# Nanobody substitutions against a NisI/SpaI family lipoprotein

A helical threonine, met by both framework and CDR side chains of the starting nanobody, marks this site on the target, a NisI/SpaI family lantibiotic immunity lipoprotein from Bacillota. All structures and binding effects here are model predictions, not experimental findings.

Target sequence: MAFGTLKVLFDLKENADRNKSLNQTLPIVELNTANQDTIQIDKKIYTLTDETVEYSSLKQEIAQISKRIEEADGTIFSYGYIYSIKETSTEEKIAVNINNKYYVAVNTIE

Starting nanobody: EVQLVESGGGLVQAGGSLRLSCVASGIITDDNLMAWYRQPPGNERDWVATIYESWTHYADSVKGRFTVSRDNAKNTLYLQMNSLEPEDTATYYCWDLLHNIWGQGTLVTVSS

Backbone model:
């Protein structure tokens, strides 16, 4: 029991350190809740659709979502990631985590 | 097991250019999110640039001057640094998120 507990604590710290680096490395994007659900990352623009994918279809976190929460008393942030999708290039589609569902957003050709 | 080795650092005058390379011992694909970081003397490691597939993302301090790229056939990540300033003096590291590994670093010194 004691050795298993130490390994779990070590694994939790290692995961926290990796997540800190990941969050530093990823762009932060805002999801516009008042208008068309489009997302711009670098020079690419994606439009949200009603299609969803399962978590098991996700590949890599590629951006962080910043939302304003209507019910917040001041400086509240929302959180979440945008993901690449297995078997699909980010040139075509990405997945956006909204309320524990992963919605497909499609690249809008410029 | 993947290892990363940076090279291309050196002494350069302000306004000059350098290209850094990061060679991986294993296979790198577009599915590897990779980044450049730098650690100025006596300071913490700071993020510089990220690449995933065709996406690139830069810190404000280097945007327009630095370009990250990779050649998957050579398992190599590049950082092209133009218009170098003394504040760019640092040890530059590459990072592979998938394996959570760092290279040993390559020193860039920009003199006035």

Numbering runs sequentially along each chain rather than by an antibody scheme. Substituted residues always belong to the nanobody, and each mutant is compared with the parent sequence, the best design so far.

Mutant 1. D31R, S54D, W95Y and L97I replace a salt bridge to target Lys59, a hydrogen bond to Glu91, and CDR3 packing along the target's Arg18–Thr25 helix. The predicted interaction loses much of its strength. No reliable pose emerges, and no single substitution can be blamed.

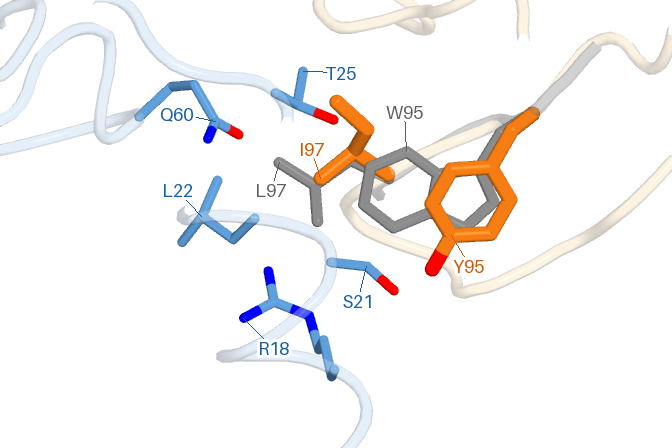
L97I and W95Y on the parent pose near target Leu22 and Thr25, with old side chains gray, new ones orange and target residues blue. Here and below, any dashes link polar atoms that lie close in one sampled model; the text follows the consensus of the predictions, so the two can differ.

Mutant 2. T50L, S54G, H57F and L97E alter residues touching target Thr25, Glu91, Pro27 and the Arg18/Leu22 pair, respectively. In the model, the set hurts binding badly. Placement is uncertain, though losing the Thr50 hydroxyl may contribute.

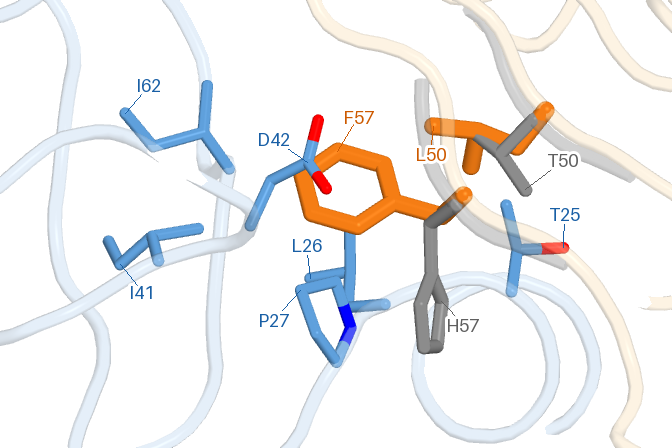
H57F and T50L on the parent pose, beside target Thr25 and Pro27.

Mutant 3. T50I, Y52A, E53R and H57R rework CDR2, whose target partners include Thr25, Ile62, Lys59 and Pro27. I read the prediction as a large loss. The complex is unresolved; plausibly, alanine removes aromatic packing while Arg53 repels target Lys59.

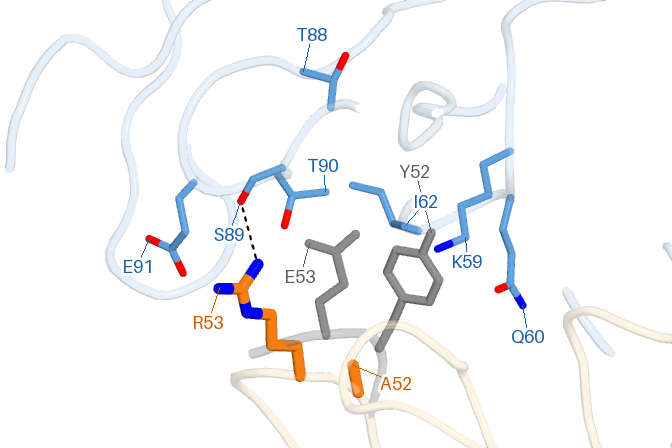
E53R and Y52A with target Lys59, Ile62 and Thr90.

Mutant 4. T50V, Y52D, S54A and L97N change residues that meet target Thr25, Ile62, Glu91 and Leu22. Here, computed binding gets far worse. There is no dependable geometry, but making two packing residues polar could be costly.

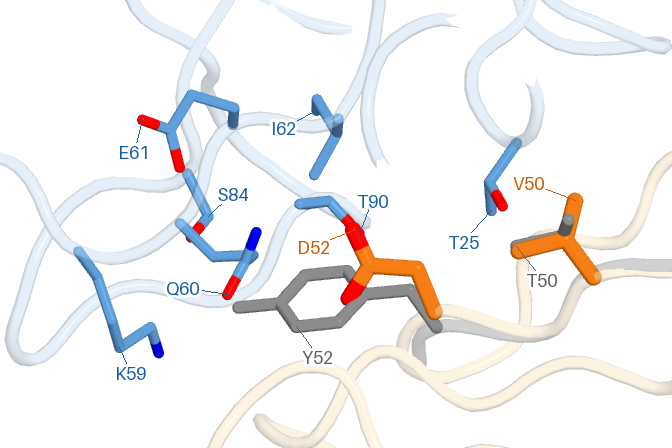
Y52D and T50V on the parent pose, near target Thr25, Ile62 and Ser84.

Mutant 5. T50A trims a CDR2 threonine that rests against target Thr25 and hydrogen-bonds to its backbone. Predicted affinity falls steeply, leaving no trustworthy pose. This isolates position 50 as sensitive, probably through its hydroxyl, which leucine, isoleucine and valine also lack.

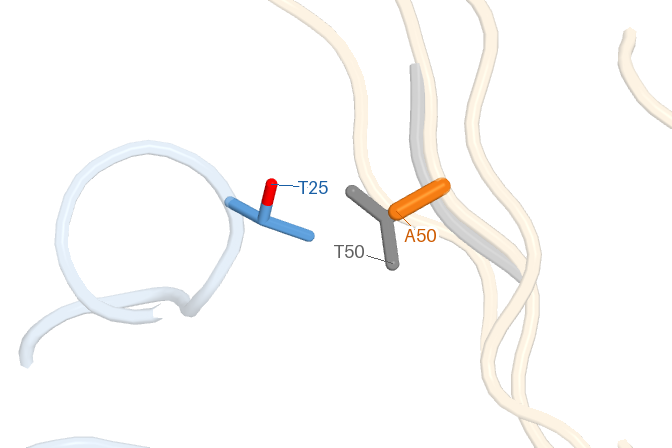
T50A on the parent pose, beside target Thr25.

Mutant 6. D31L, T50I, S54L and L97T replace the polar partners of target Lys59, Thr25 and Glu91, and the leucine against target Arg18 and Leu22. If tested, this mutant is expected to finish far behind the parent sequence. Its contacts are uncertain, but the new aliphatic side chains cannot make the old polar bonds.

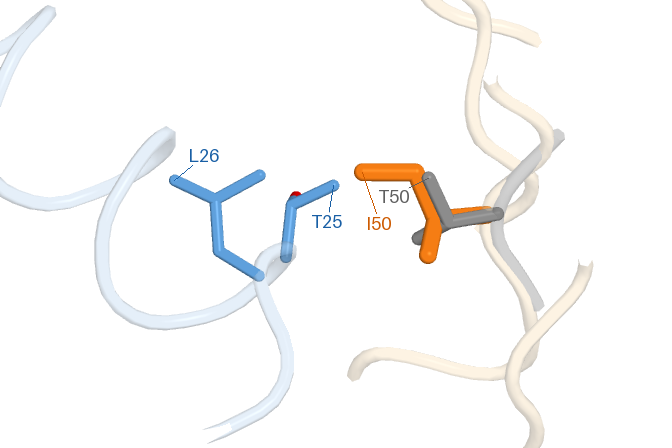
T50I on the parent pose, beside target Thr25 and Leu26.

Mutant 7. D31V, E53N, S54Y and W55M change both acids paired with target Lys59, the serine bonded to target Glu91, and a tryptophan lying among target Ile41, Tyr46, Ile62, Thr90 and Ile94. The modelled interaction weakens greatly. No clear pose remains; the lost charges and broad indole ring are both candidate causes.

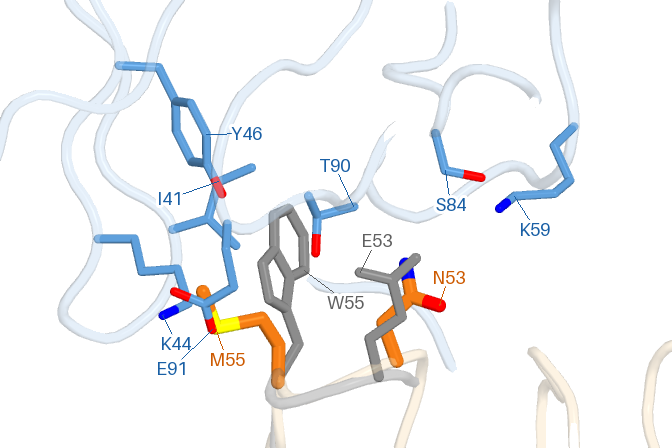
W55M and E53N on the parent pose, near target Ile41, Tyr46 and Lys59.

Mutant 8. E53Y, W55Y, T56D and L97E affect contacts with target Lys59, Tyr46, Asp42 (a marginal one) and Leu22, respectively. By computation, they hurt binding severely. Without a settled pose, I can only suspect that tyrosine replaces the acid or the larger tryptophan poorly.

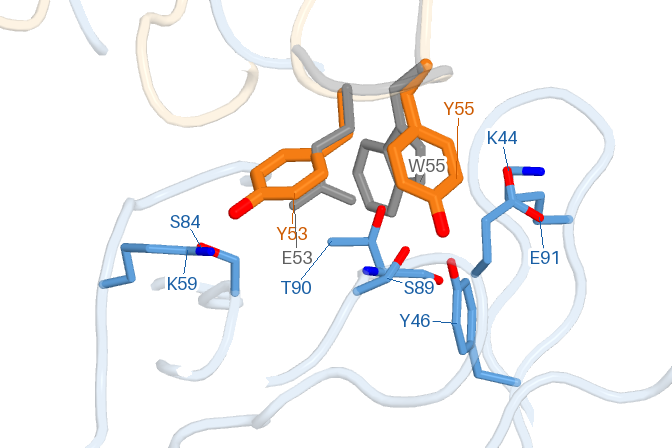
W55Y and E53Y on the parent pose, near target Tyr46, Lys59 and Thr90.

Mutant 9. L97K puts a positive charge where CDR3 leucine touches target Arg18 and Leu22. As I see it, this is a non-event for predicted binding, and the parent sequence stays. Lys97 lies against target Leu26, hydrogen-bonds to Gln60 and forms a salt bridge with Glu61. Losses at target Thr25, namely nanobody Trp47's packing and Thr50's hydrogen bond, may cancel these gains.

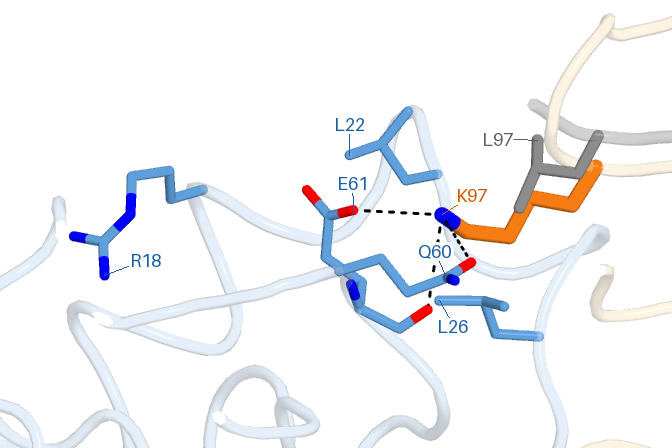
L97K with target Leu26, Gln60 and Glu61.

Mutant 10. S54D replaces the CDR2 serine that hydrogen-bonds to target Glu91. Now modelled binding gets better, and this becomes the parent sequence. Asp54 sits near the like-charged target Asp42, so its own contacts do not explain the gain. A shifted fit might: nanobody Leu33 now reaches target Leu26 and Ile62, although nanobody Asp31 loses its salt bridge.

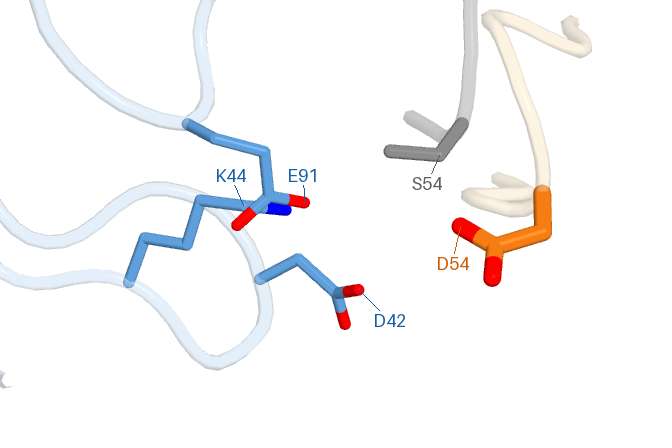
S54D with target Asp42, Lys44 and Glu91.

Mutant 11. N100D places an acid where CDR3 asparagine leans on target Arg18. Predicted affinity falls relative to the parent sequence. Asp100 keeps that contact but forms no salt bridge, so it may pay for shedding water with little return. Framework Tyr37 also loses a hydrogen bond to target Gln24.

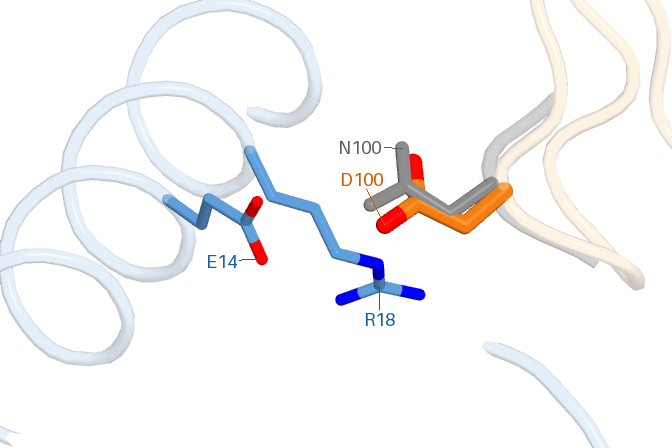
N100D with target Glu14 and Arg18.

Mutant 12. D31S, L33K, Y52F and L97I alter a residue grazing target Gln60 and others covering target Leu26, Ile62, Thr90, Leu22 and Glu61. The model expects this mutant to trail far behind the parent sequence. It yields no credible pose; a charged Lys33 facing hydrophobic surface is one possible cause.

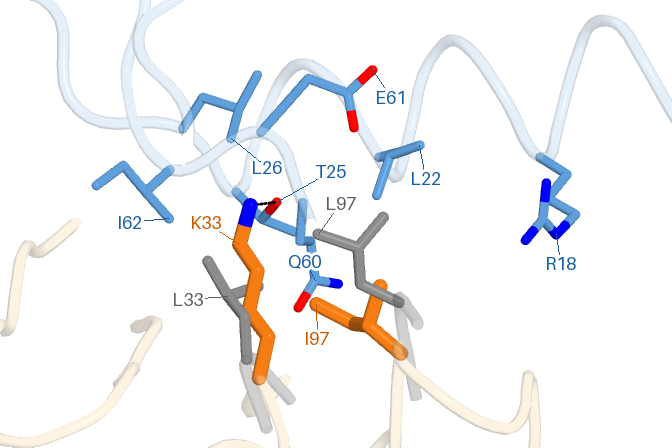
L33K and L97I with target Leu22, Leu26 and Ile62.

Mutant 13. L98A shortens a CDR3 leucine lying against target Lys59. The computed interaction loses strength. Ala98 only brushes target Gln60, and nanobody Leu33 leaves target Leu26 and Ile62. Lost packing apparently outweighs the restored salt bridge from nanobody Asp31.

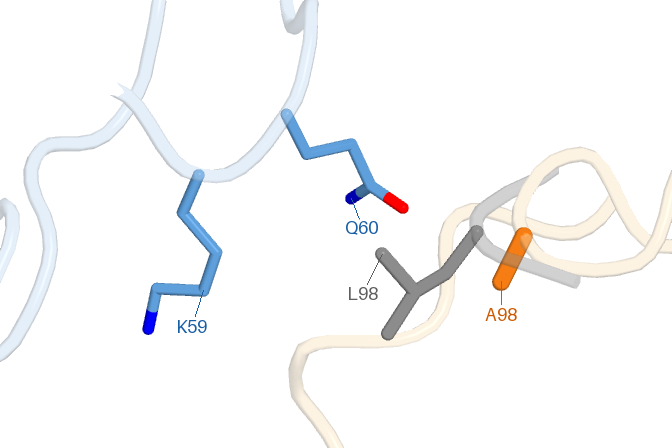
L98A with target Lys59 and Gln60.

Mutant 14. Y52F removes the hydroxyl from a CDR2 ring touching target Ile62 and Thr90. It neither helps nor hurts predicted binding and is not kept. Phe52 holds the same contacts, suggesting that the ring does the work.

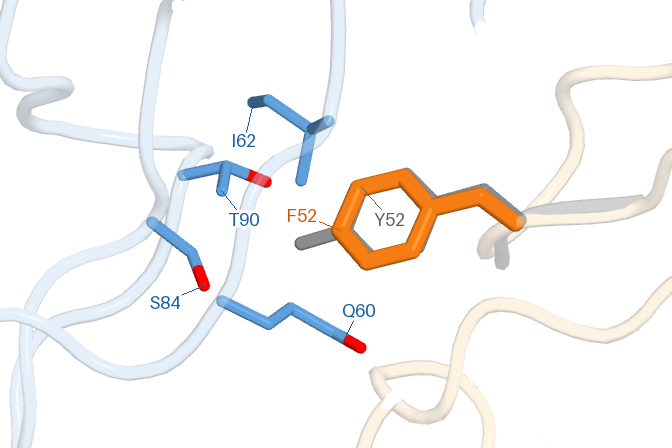
Y52F with target Ile62, Ser84 and Thr90.

Mutant 15. T29S and T56I change residues without stable target contacts, alongside T50S opposite target Thr25 and L97A opposite target Leu22 and Glu61. I see a predicted gain, and all four enter the parent sequence. Ser50 only skims target Thr25, the Ala97 backbone hydrogen-bonds to target Arg18, and nanobody Asp31 regains its salt bridge. Smaller side chains may let the loops resettle, but credit cannot be divided.

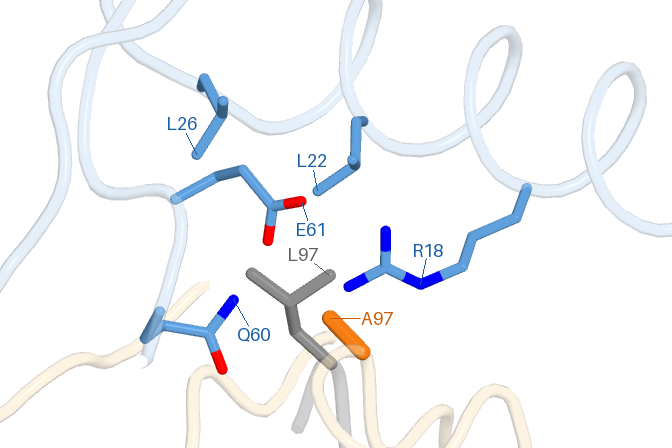
L97A with target Arg18, Leu22 and Glu61.

Mutant 16. D31G, N32R, Y52F and A97S affect, on the target, a salt bridge to Lys59, a faint Gln60 contact, a Ser84 hydrogen bond and a hydrogen bond to Arg18, respectively. With this set, computed binding gets better, and all four are kept. Gly31 and Arg32 make only glancing contact, while Phe52 covers target Gln60, Ile62 and Thr90. Ser97 keeps its backbone bond and adds a hydrogen bond to target Gln60, and nanobody Asp30's backbone reaches target Lys59. These bonds may help, though no substitution is isolated.

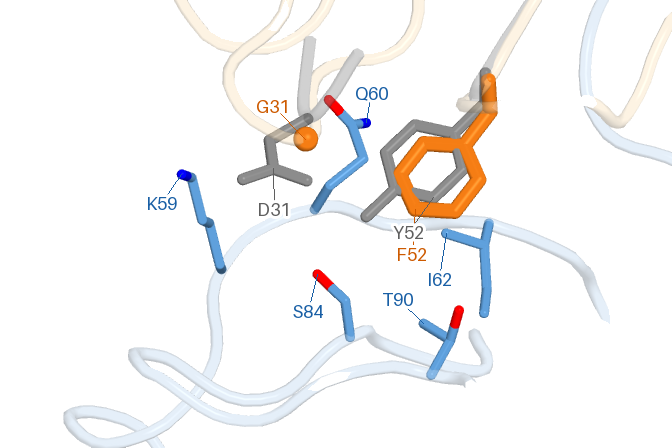
Y52F and D31G with target Lys59, Gln60 and Ile62.

Mutant 16 is the best design overall, predicted to bind far better than the start. It carries T29S, D31G, N32R, T50S, Y52F, S54D, T56I and L97S.

Final sequence: EVQLVESGGGLVQAGGSLRLSCVASGIISDGRLMAWYRQPPGNERDWVASIFEDWIHYADSVKGRFTVSRDNAKNTLYLQMNSLEPEDTATYYCWDSLHNIWGQGTLVTVSS

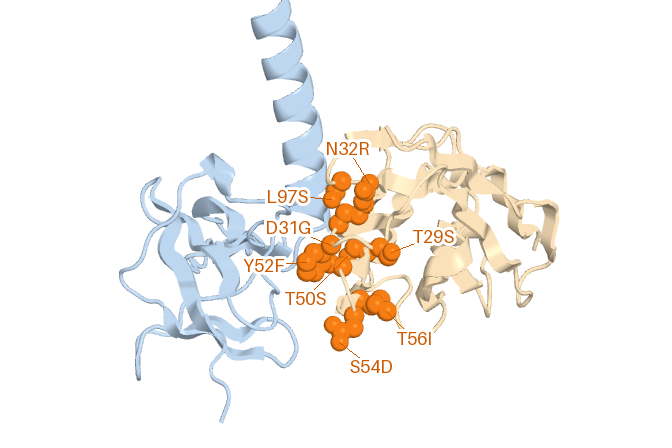
The final complex, with the target pale blue, the nanobody pale orange and changed side chains as orange spheres.

The predictions favor a binder that covers two target surfaces. Nanobody Tyr37, Trp47 and Trp95 lay aromatic rings along the helix bearing target Ser21 and Thr25. Nanobody Phe52 and Trp55 cover the patch around target Ile62, with Leu33 spanning target Thr25 and Gln60. These roles rest mostly on modelled contacts, although a single substitution shows tyrosine and phenylalanine serving about equally at 52.

Elsewhere on the nanobody, the predictions favor a small hydroxyl side chain at 50, aspartate over serine at 54, leucine at 98 and neutral asparagine at 100. Position 97 accepts several chemistries, and the salt bridge from 31 appears dispensable. They argue against alanine at 50 or 98, aspartate at 100, and combinations that charge position 33 or replace Trp55.